# Substitutions in a minibinder against a DUF5085 family protein

The target is a DUF5085 family protein from Erysipelothrix sp.

Target sequence: MAYKVELLENKPIYVASMKMTIPDYSAALAIRAVKTMENELKRHDINFIEPNYNFAIAHDSEHRIELIDVEVVVAVDKMGNDTNMIHFTQLPESQDIIRVTADVFEDVHIGLAEWMHDNDYEADGILRAVIHEGDTFIYDCPIKVSED

Starting binder sequence: MSSSSDKRKRKFAIRMIRRFLDRFGDDLSPSDRAELEEMLAALEDGTADPADGFRVLSRYMKELFGIPLVF

This is the structural model for those sequences.
């Protein structure tokens, strides 16, 4: 197997997020966005949780094939007040979530689909592309038991 | 000009569709399997854009597993 799957511990997590519309996604861009959010949040005495949990999600851009709508999400130690740039909410704690890790991009996507198919699960939320400084691909997916 | 990027994306789309067909091809209807096989052939001979390949594959991934391709 060229991928690893693990179940994550569920717990309530406060998150801050920032939406952007960009022509292309890259790990470098995502890391810079996280650092920008960290600097802004620290000005308001809000810190990232330990260990860090930061991810990107893709939203549908039905009328723009050259641009993607991305939301960069960072887990924080407390709720803050929304600004024009940063939105605060809480991740749901009641979902089962799996993490798929692989060294090659196609292995993380095919591995997620393969594992869910083989174990009779389907997605129950938006796929999370974990932002980290390593060379591996880490994706977190909320899941539920397939009804078929 | 993004021709080198397009060549890389084409190679990647081909690998993804081949692996999907190898693993899940028997779970598809004959017509759905044929659509993916036709897209694969078109990517390999250069007549289809990589974006079309990703779009078709993402549709089947979403329909079967609820997980579209991202990033």
């Amino acid at each position: 197997m060229a991928y690893k799957v693990e179940l994550l511990e569920n717990k309530p997590i406060y998150v801050a997020s920032m939406k952007m519309t960009i022509p292309d996604y890259s790990a470098a861009l995502a890391i810079r966005a996280v650092k920008t959010m960290e600097n802004e949040l620290k000005r308001h005495d809000i810190n990232f949780i330990e260990p860090n949990y930061n991810f990107a999600i893709a939203h549908d851009s039905e009328h723009r094939i050259e641009l993607i709508d991305v939301e960069v999400v960072v887990a924080v130690d407390k709720m803050g007040n929304d600004t024009n740039m940063i939105h605060f909410t809480q991740l749901p704690e009641s979902q089962d979530i799996i993490r798929v890790t692989a060294d090659v991009f196609e292995d993380v996507h095919i591995g997620l689909a393969e594992w869910m198919h083989d174990n009779d699960y389907e997605a129950d939320g938006i796929l999370r592309a974990v932002i980290h400084e390593g060379d591996t691909f880490i994706y977190d997916c909320p899941i539920k038991v397939s009804e078929d | 000009m993004s021709s080198s990027s397009d060549k890389r994306k084409r190679k990647f789309a081909i690998r993804m569709i081949r692996r999907f067909l190898d693993r899940f091809g028997d779970d598809l209807s004959p017509s759905d399997r044929a659509e993916l096989e036709e897209m694969l052939a078109a990517l390999e001979d250069g007549t289809a854009d990589p974006a079309d390949g990703f779009r078709v594959l993402s549709r089947y991934m979403k329909e079967l597993f609820g997980i579209p391709l991202v990033f």

All structures and binding effects described here are computed predictions, and none has been measured.

1. After F65→Y in the binder's third helix, the predicted affinity for the target is lower. The substitution adds a hydroxyl to an aromatic ring. Neither this mutant nor the starting design can be placed reliably on the target, so contacts cannot explain the drop. The starting design remains the baseline.

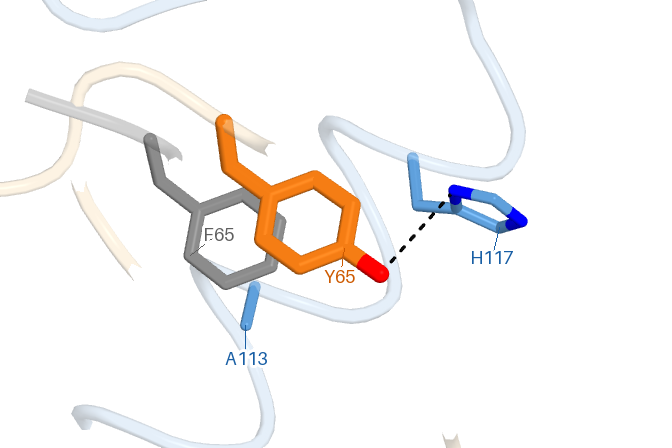
F65→Y near target A113 and H117, with the old side chain in gray, the new one in orange and target residues in blue. In every panel, a dashed line is a polar contact in that particular model; a bond that most other predictions lack is treated as absent in the text.

2. For I67→V in the binder's C-terminal loop, predicted binding is steady. The smaller valine rests against target L112, A123 and L127, a nonpolar patch suited to an aliphatic side chain. The baseline offers no dependable contacts for comparison, and I67 stays.

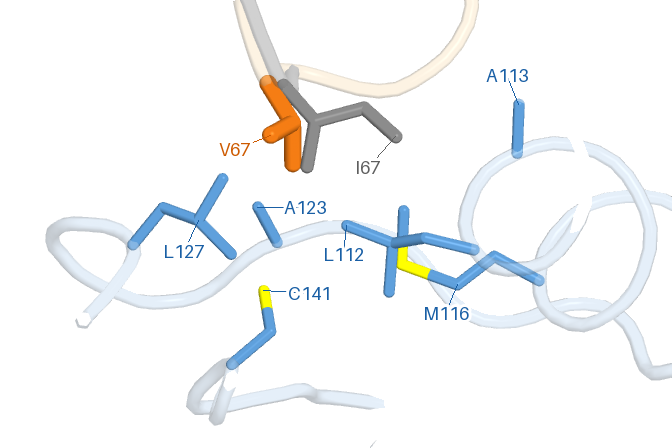
I67→V among target L112, A113, M116, A123, L127 and C141.

3. R19→N and R23→N on the binder: predicted binding is down against the baseline. Two long, positive side chains in the first helix become short, neutral amides, and the binder's placement remains uncertain. Lost charge or asparagine's poor fit to helices could be responsible. Neither substitution is kept.

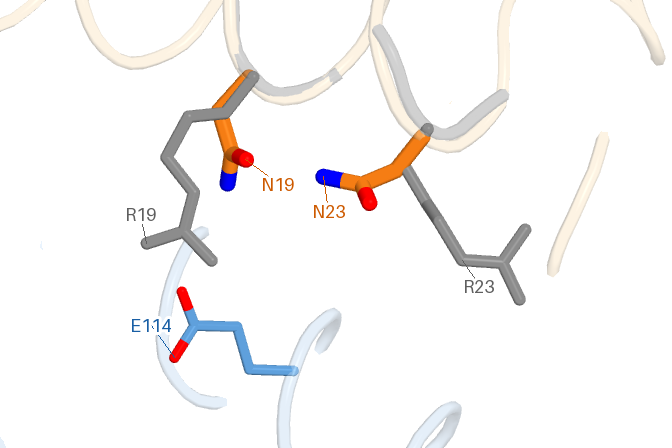
R19→N and R23→N near target E114, with the old binder laid onto the new pose.

4. I'd call I67→S, L69→T and F71→R together a predicted loser for binding the target. Three hydrophobic residues of the binder's terminal loop turn polar or charged. That may remove surface the loop could bury, but there is no trustworthy model of the complex to confirm it. The baseline stands.

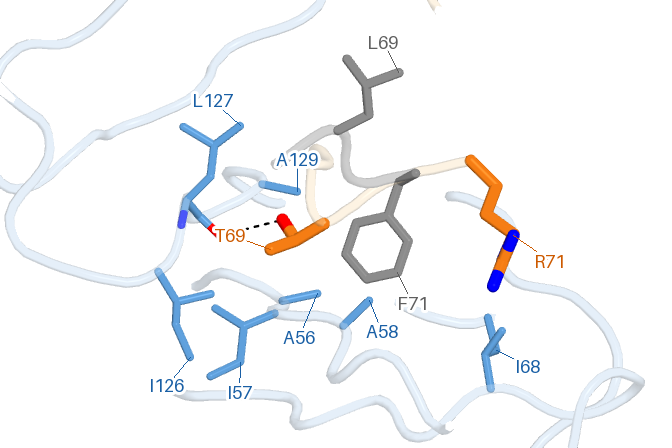
F71→R and L69→T near target A56, I57, A58, I68, I126, L127 and A129.

5. After R19→Q on the binder, the computed affinity is lower, and the mutant is dropped. Again no clear binding mode emerges. Glutamine suits a helix well, so this result, alongside mutant 3, suggests that the positive charge at position 19 matters.

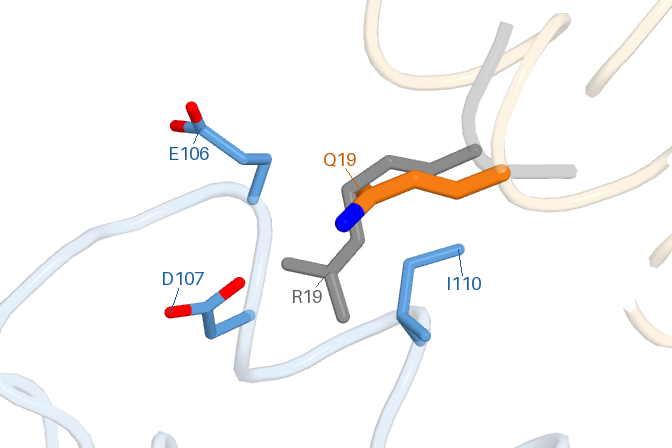
R19→Q beside target E106, D107 and I110.

6. For R23→K and F71→Y on the binder, modelled binding is lower. Both are conservative: one keeps a positive charge in the first helix, the other an aromatic ring at the chain's end. With the placement still unresolved, the cost cannot be traced to either, and both are discarded.

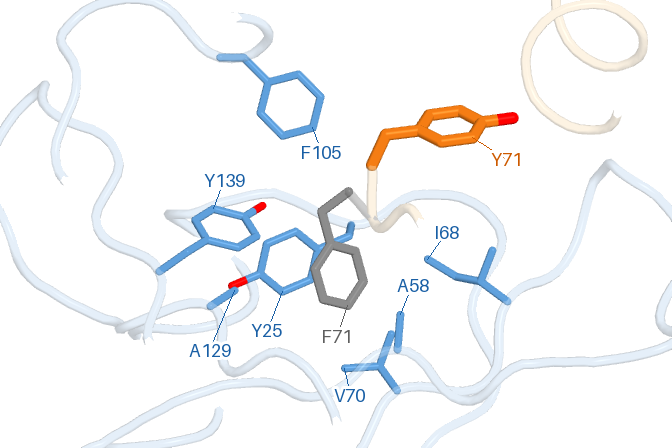
F71→Y among target Y25, A58, I68, V70, F105, A129 and Y139.

7. F12→L, R19→K and F65→Y on the binder: predicted binding is up against the baseline. The binder now takes a well-defined position. Its L12 lies against target F105, and its Y65 against target H117. Binder K19 forms a salt bridge with target D107 while resting on M1, E106 and I110, a mixed surface that suits a charged tip on a hydrocarbon stem. No single substitution can take the credit, and F65→Y alone is unfavorable in mutant 1. All three enter the baseline.

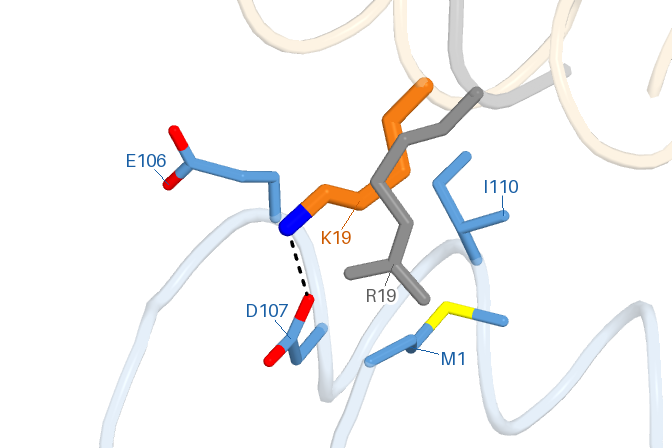
R19→K beside target M1, E106, D107 and I110.

8. I'd call S5→H with P68→Q a predicted winner for binding the target. In the binder's first helix, H5 hydrogen-bonds to target D24, as serine does. In the loop, proline only grazes target L127, whereas glutamine hydrogen-bonds to target D60 and the backbone of A58. Binder Y65 also gains a backbone-to-backbone hydrogen bond with target A123, and binder M61 meets target A113, though binder V70 stops packing against target H109. Removing proline may let the loop settle better, but that effect is not isolated. Both substitutions carry forward.

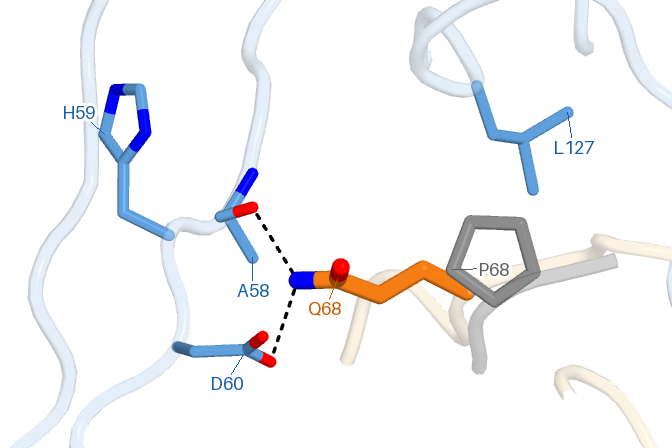
P68→Q near target A58, H59, D60 and L127.

9. After V70→F in the binder's loop, the predicted affinity is much higher. Valine touches target L127, A129 and Y139. Phenylalanine gives up L127, keeps the other two and reaches target Y25, A56, I57, A58 and V70, while its backbone retains the hydrogen bonds to target H109 and Y139. The ring appears to fill a hydrophobic pocket that valine leaves partly empty. This mutant becomes the baseline.

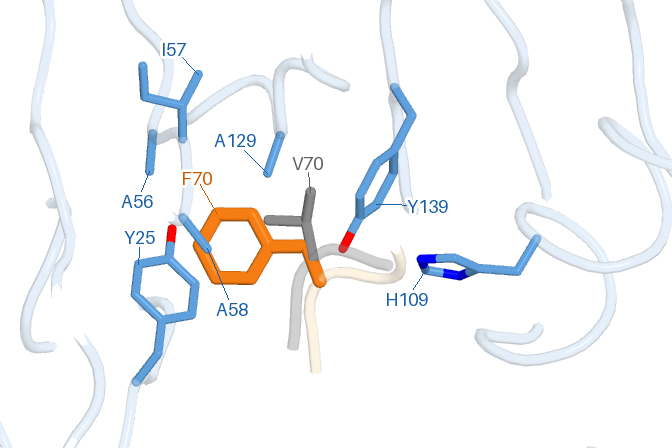
V70→F among target Y25, A56, I57, A58, H109, A129 and Y139.

10. For F24→N and K62→E on the binder, computed binding is far lower, and the complex loses its defined arrangement. In the baseline, F24 in the first helix covers A113, E114 and H117 on a target helix, while K62 in the third helix only brushes target D60. Losing the aromatic packing is the likelier cause, although a glutamate near D60 could add repulsion. Neither is kept.

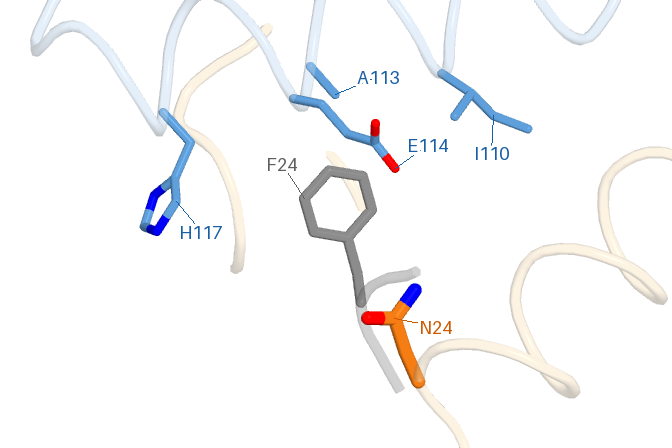
F24→N facing target I110, A113, E114 and H117.

11. R59→D on the binder: predicted binding is down against the baseline, so R59 stays. Neither residue at this third-helix position makes a lasting contact with the target. Elsewhere, binder H5 gains a hydrogen bond to the backbone of target P23, and binder M61 loses its packing against target A113. The cause is probably indirect, perhaps a less stable helix or added negative charge near an acidic target surface.

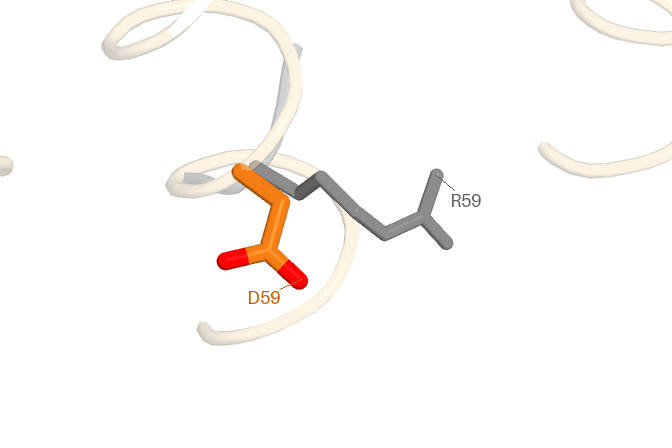
R59→D on the binder, with no target residue close enough to be drawn.

12. I'd call K9→M with M61→L neutral for predicted binding. Binder position 9 loses its salt bridge to target D24. At position 61, methionine sits against target I110 and A113, while leucine only skims A113. Neither the salt bridge nor the fuller packing seems essential, and the baseline is unchanged.

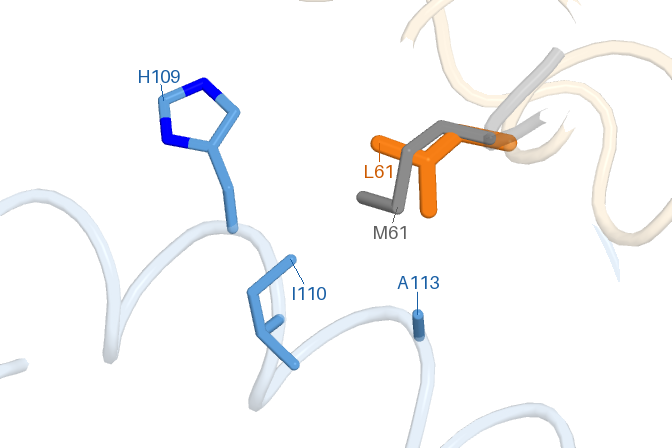
M61→L near target H109, I110 and A113.

13. After H5→K, F20→I and Y65→F on the binder, the modelled affinity is much lower. K5 touches target D24 without histidine's hydrogen bond, and I20 still meets target I110. F65 keeps the backbone bond to target A123 and the packing against A113 and H117, but loses both the M116 contact and the hydrogen bond to H117. Binder M16, K19 and M61 also slip from target F105, M1 and A113, respectively. The missing hydroxyl may contribute to this general loosening, but so may the other changes. All three are rejected.

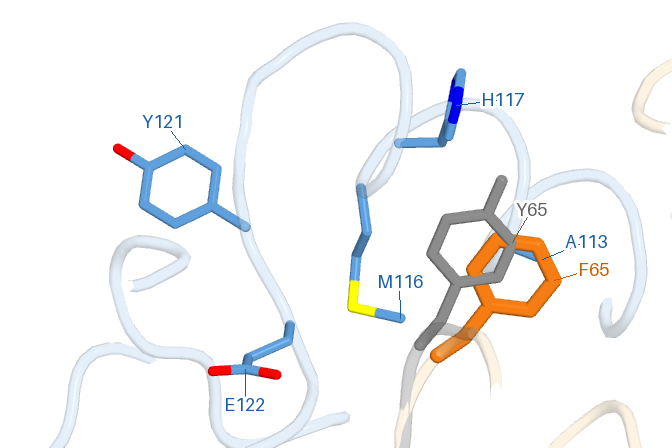
Y65→F beside target A113, M116, H117, Y121 and E122.

14. For R23→Q in the binder's first helix, predicted binding is far lower. Arginine lies along target E114 and forms salt bridges with both E114 and D118. Glutamine hydrogen-bonds to E114 and touches target M1 and I110, but has no charge to offer the acidic pair. As the only substitution here, it points strongly to the value of those salt bridges. R23 stays.

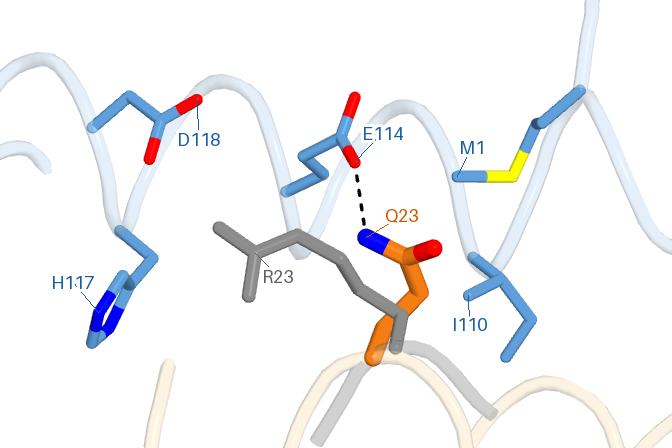
R23→Q near target M1, I110, E114, H117 and D118.

15. Q68→H and F70→L on the binder: computed binding is sharply down against the baseline. In this baseline Q68 makes only glancing contact with target A58, H59, D60 and L127, and histidine grazes just the last two. Leucine keeps only target Y25 and A58 from the pocket around F70, and the backbone bonds to target H109 and Y139 disappear. Binder Y65 also loses its hydrogen bond to target H117. An underfilled pocket would agree with mutant 9, though Q68→H may share the blame. Both are dropped.

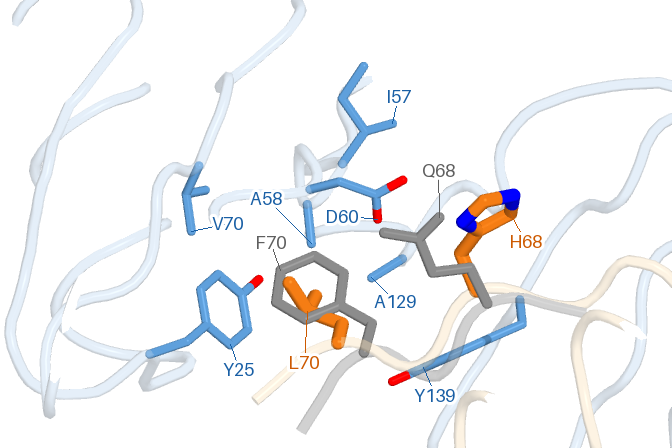
F70→L and Q68→H among target Y25, I57, A58, D60, V70, A129 and Y139.

16. I'd call D27→N in the binder's first helix neutral for predicted binding. Aspartate and asparagine both scarcely reach target H117, so the charge at this peripheral position seems to matter little. The baseline keeps D27.

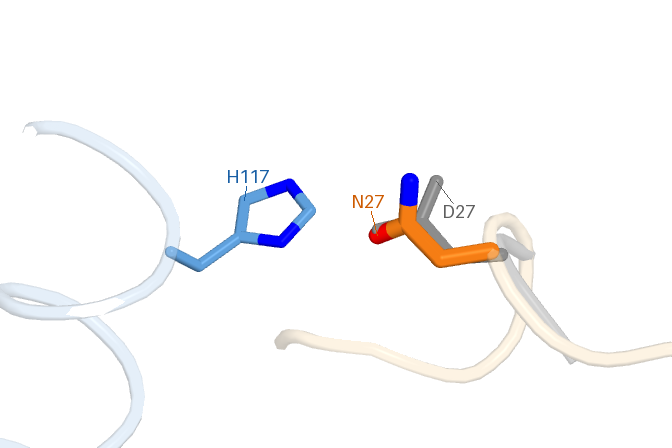
D27→N near target H117.

17. After D27→E and A51→L on the binder, the expected affinity is about the same. Position 27 still only brushes target H117. In the third helix, alanine rests against target I65, while the larger leucine makes lighter contact. Binder M61 trades target A113 for H109. The added bulk brings no apparent benefit, and neither substitution is adopted.

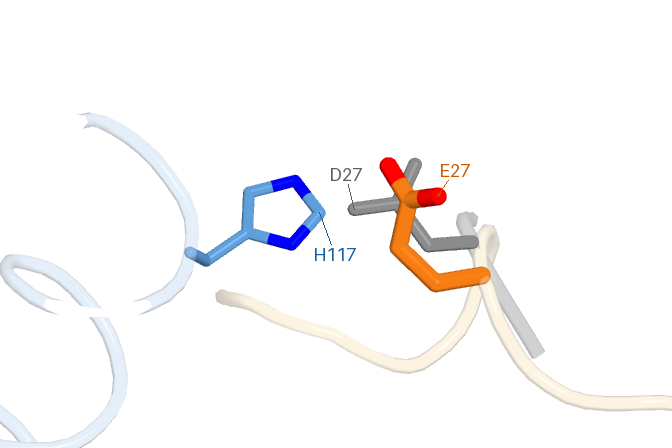
D27→E near target H117.

The best design overall is mutant 9, which carries S5→H, F12→L, R19→K, F65→Y, P68→Q and V70→F. It has a confidently modelled interface and is predicted to bind far better than the starting design.

Final binder sequence: MSSSHDKRKRKLAIRMIRKFLDRFGDDLSPSDRAELEEMLAALEDGTADPADGFRVLSRYMKELYGIQLFF

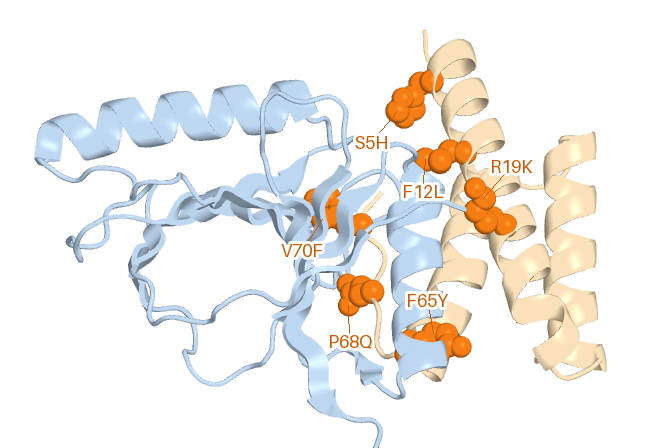
The whole final complex, with the target in pale blue, the binder in pale orange and side chains that differ from the start as orange spheres.

Against this target, the predictions most clearly favor two binder side chains: a phenylalanine at 70, filling the pocket lined by target Y25, A56 to A58, V70, A129 and Y139, and an arginine at 23, pairing with target E114 and D118. They also favor a positive residue at binder position 19, opposite target D107.

Combined substitutions give less direct support to an aromatic ring at binder position 24 and a tyrosine at 65, both against target A113 and H117, and to leucine at 12, histidine at 5 and glutamine at 68. Binder position 67 suits an aliphatic side chain near target L112, while 9, 27, 51 and 61 tolerate the changes tried.

The predictions disfavor smaller aliphatic residues at binder position 70, neutral amides at 19 or 23, and aspartate at 59. Polar replacements for binder F24 or the loop's hydrophobic residues also look best avoided, though they appear only alongside other changes.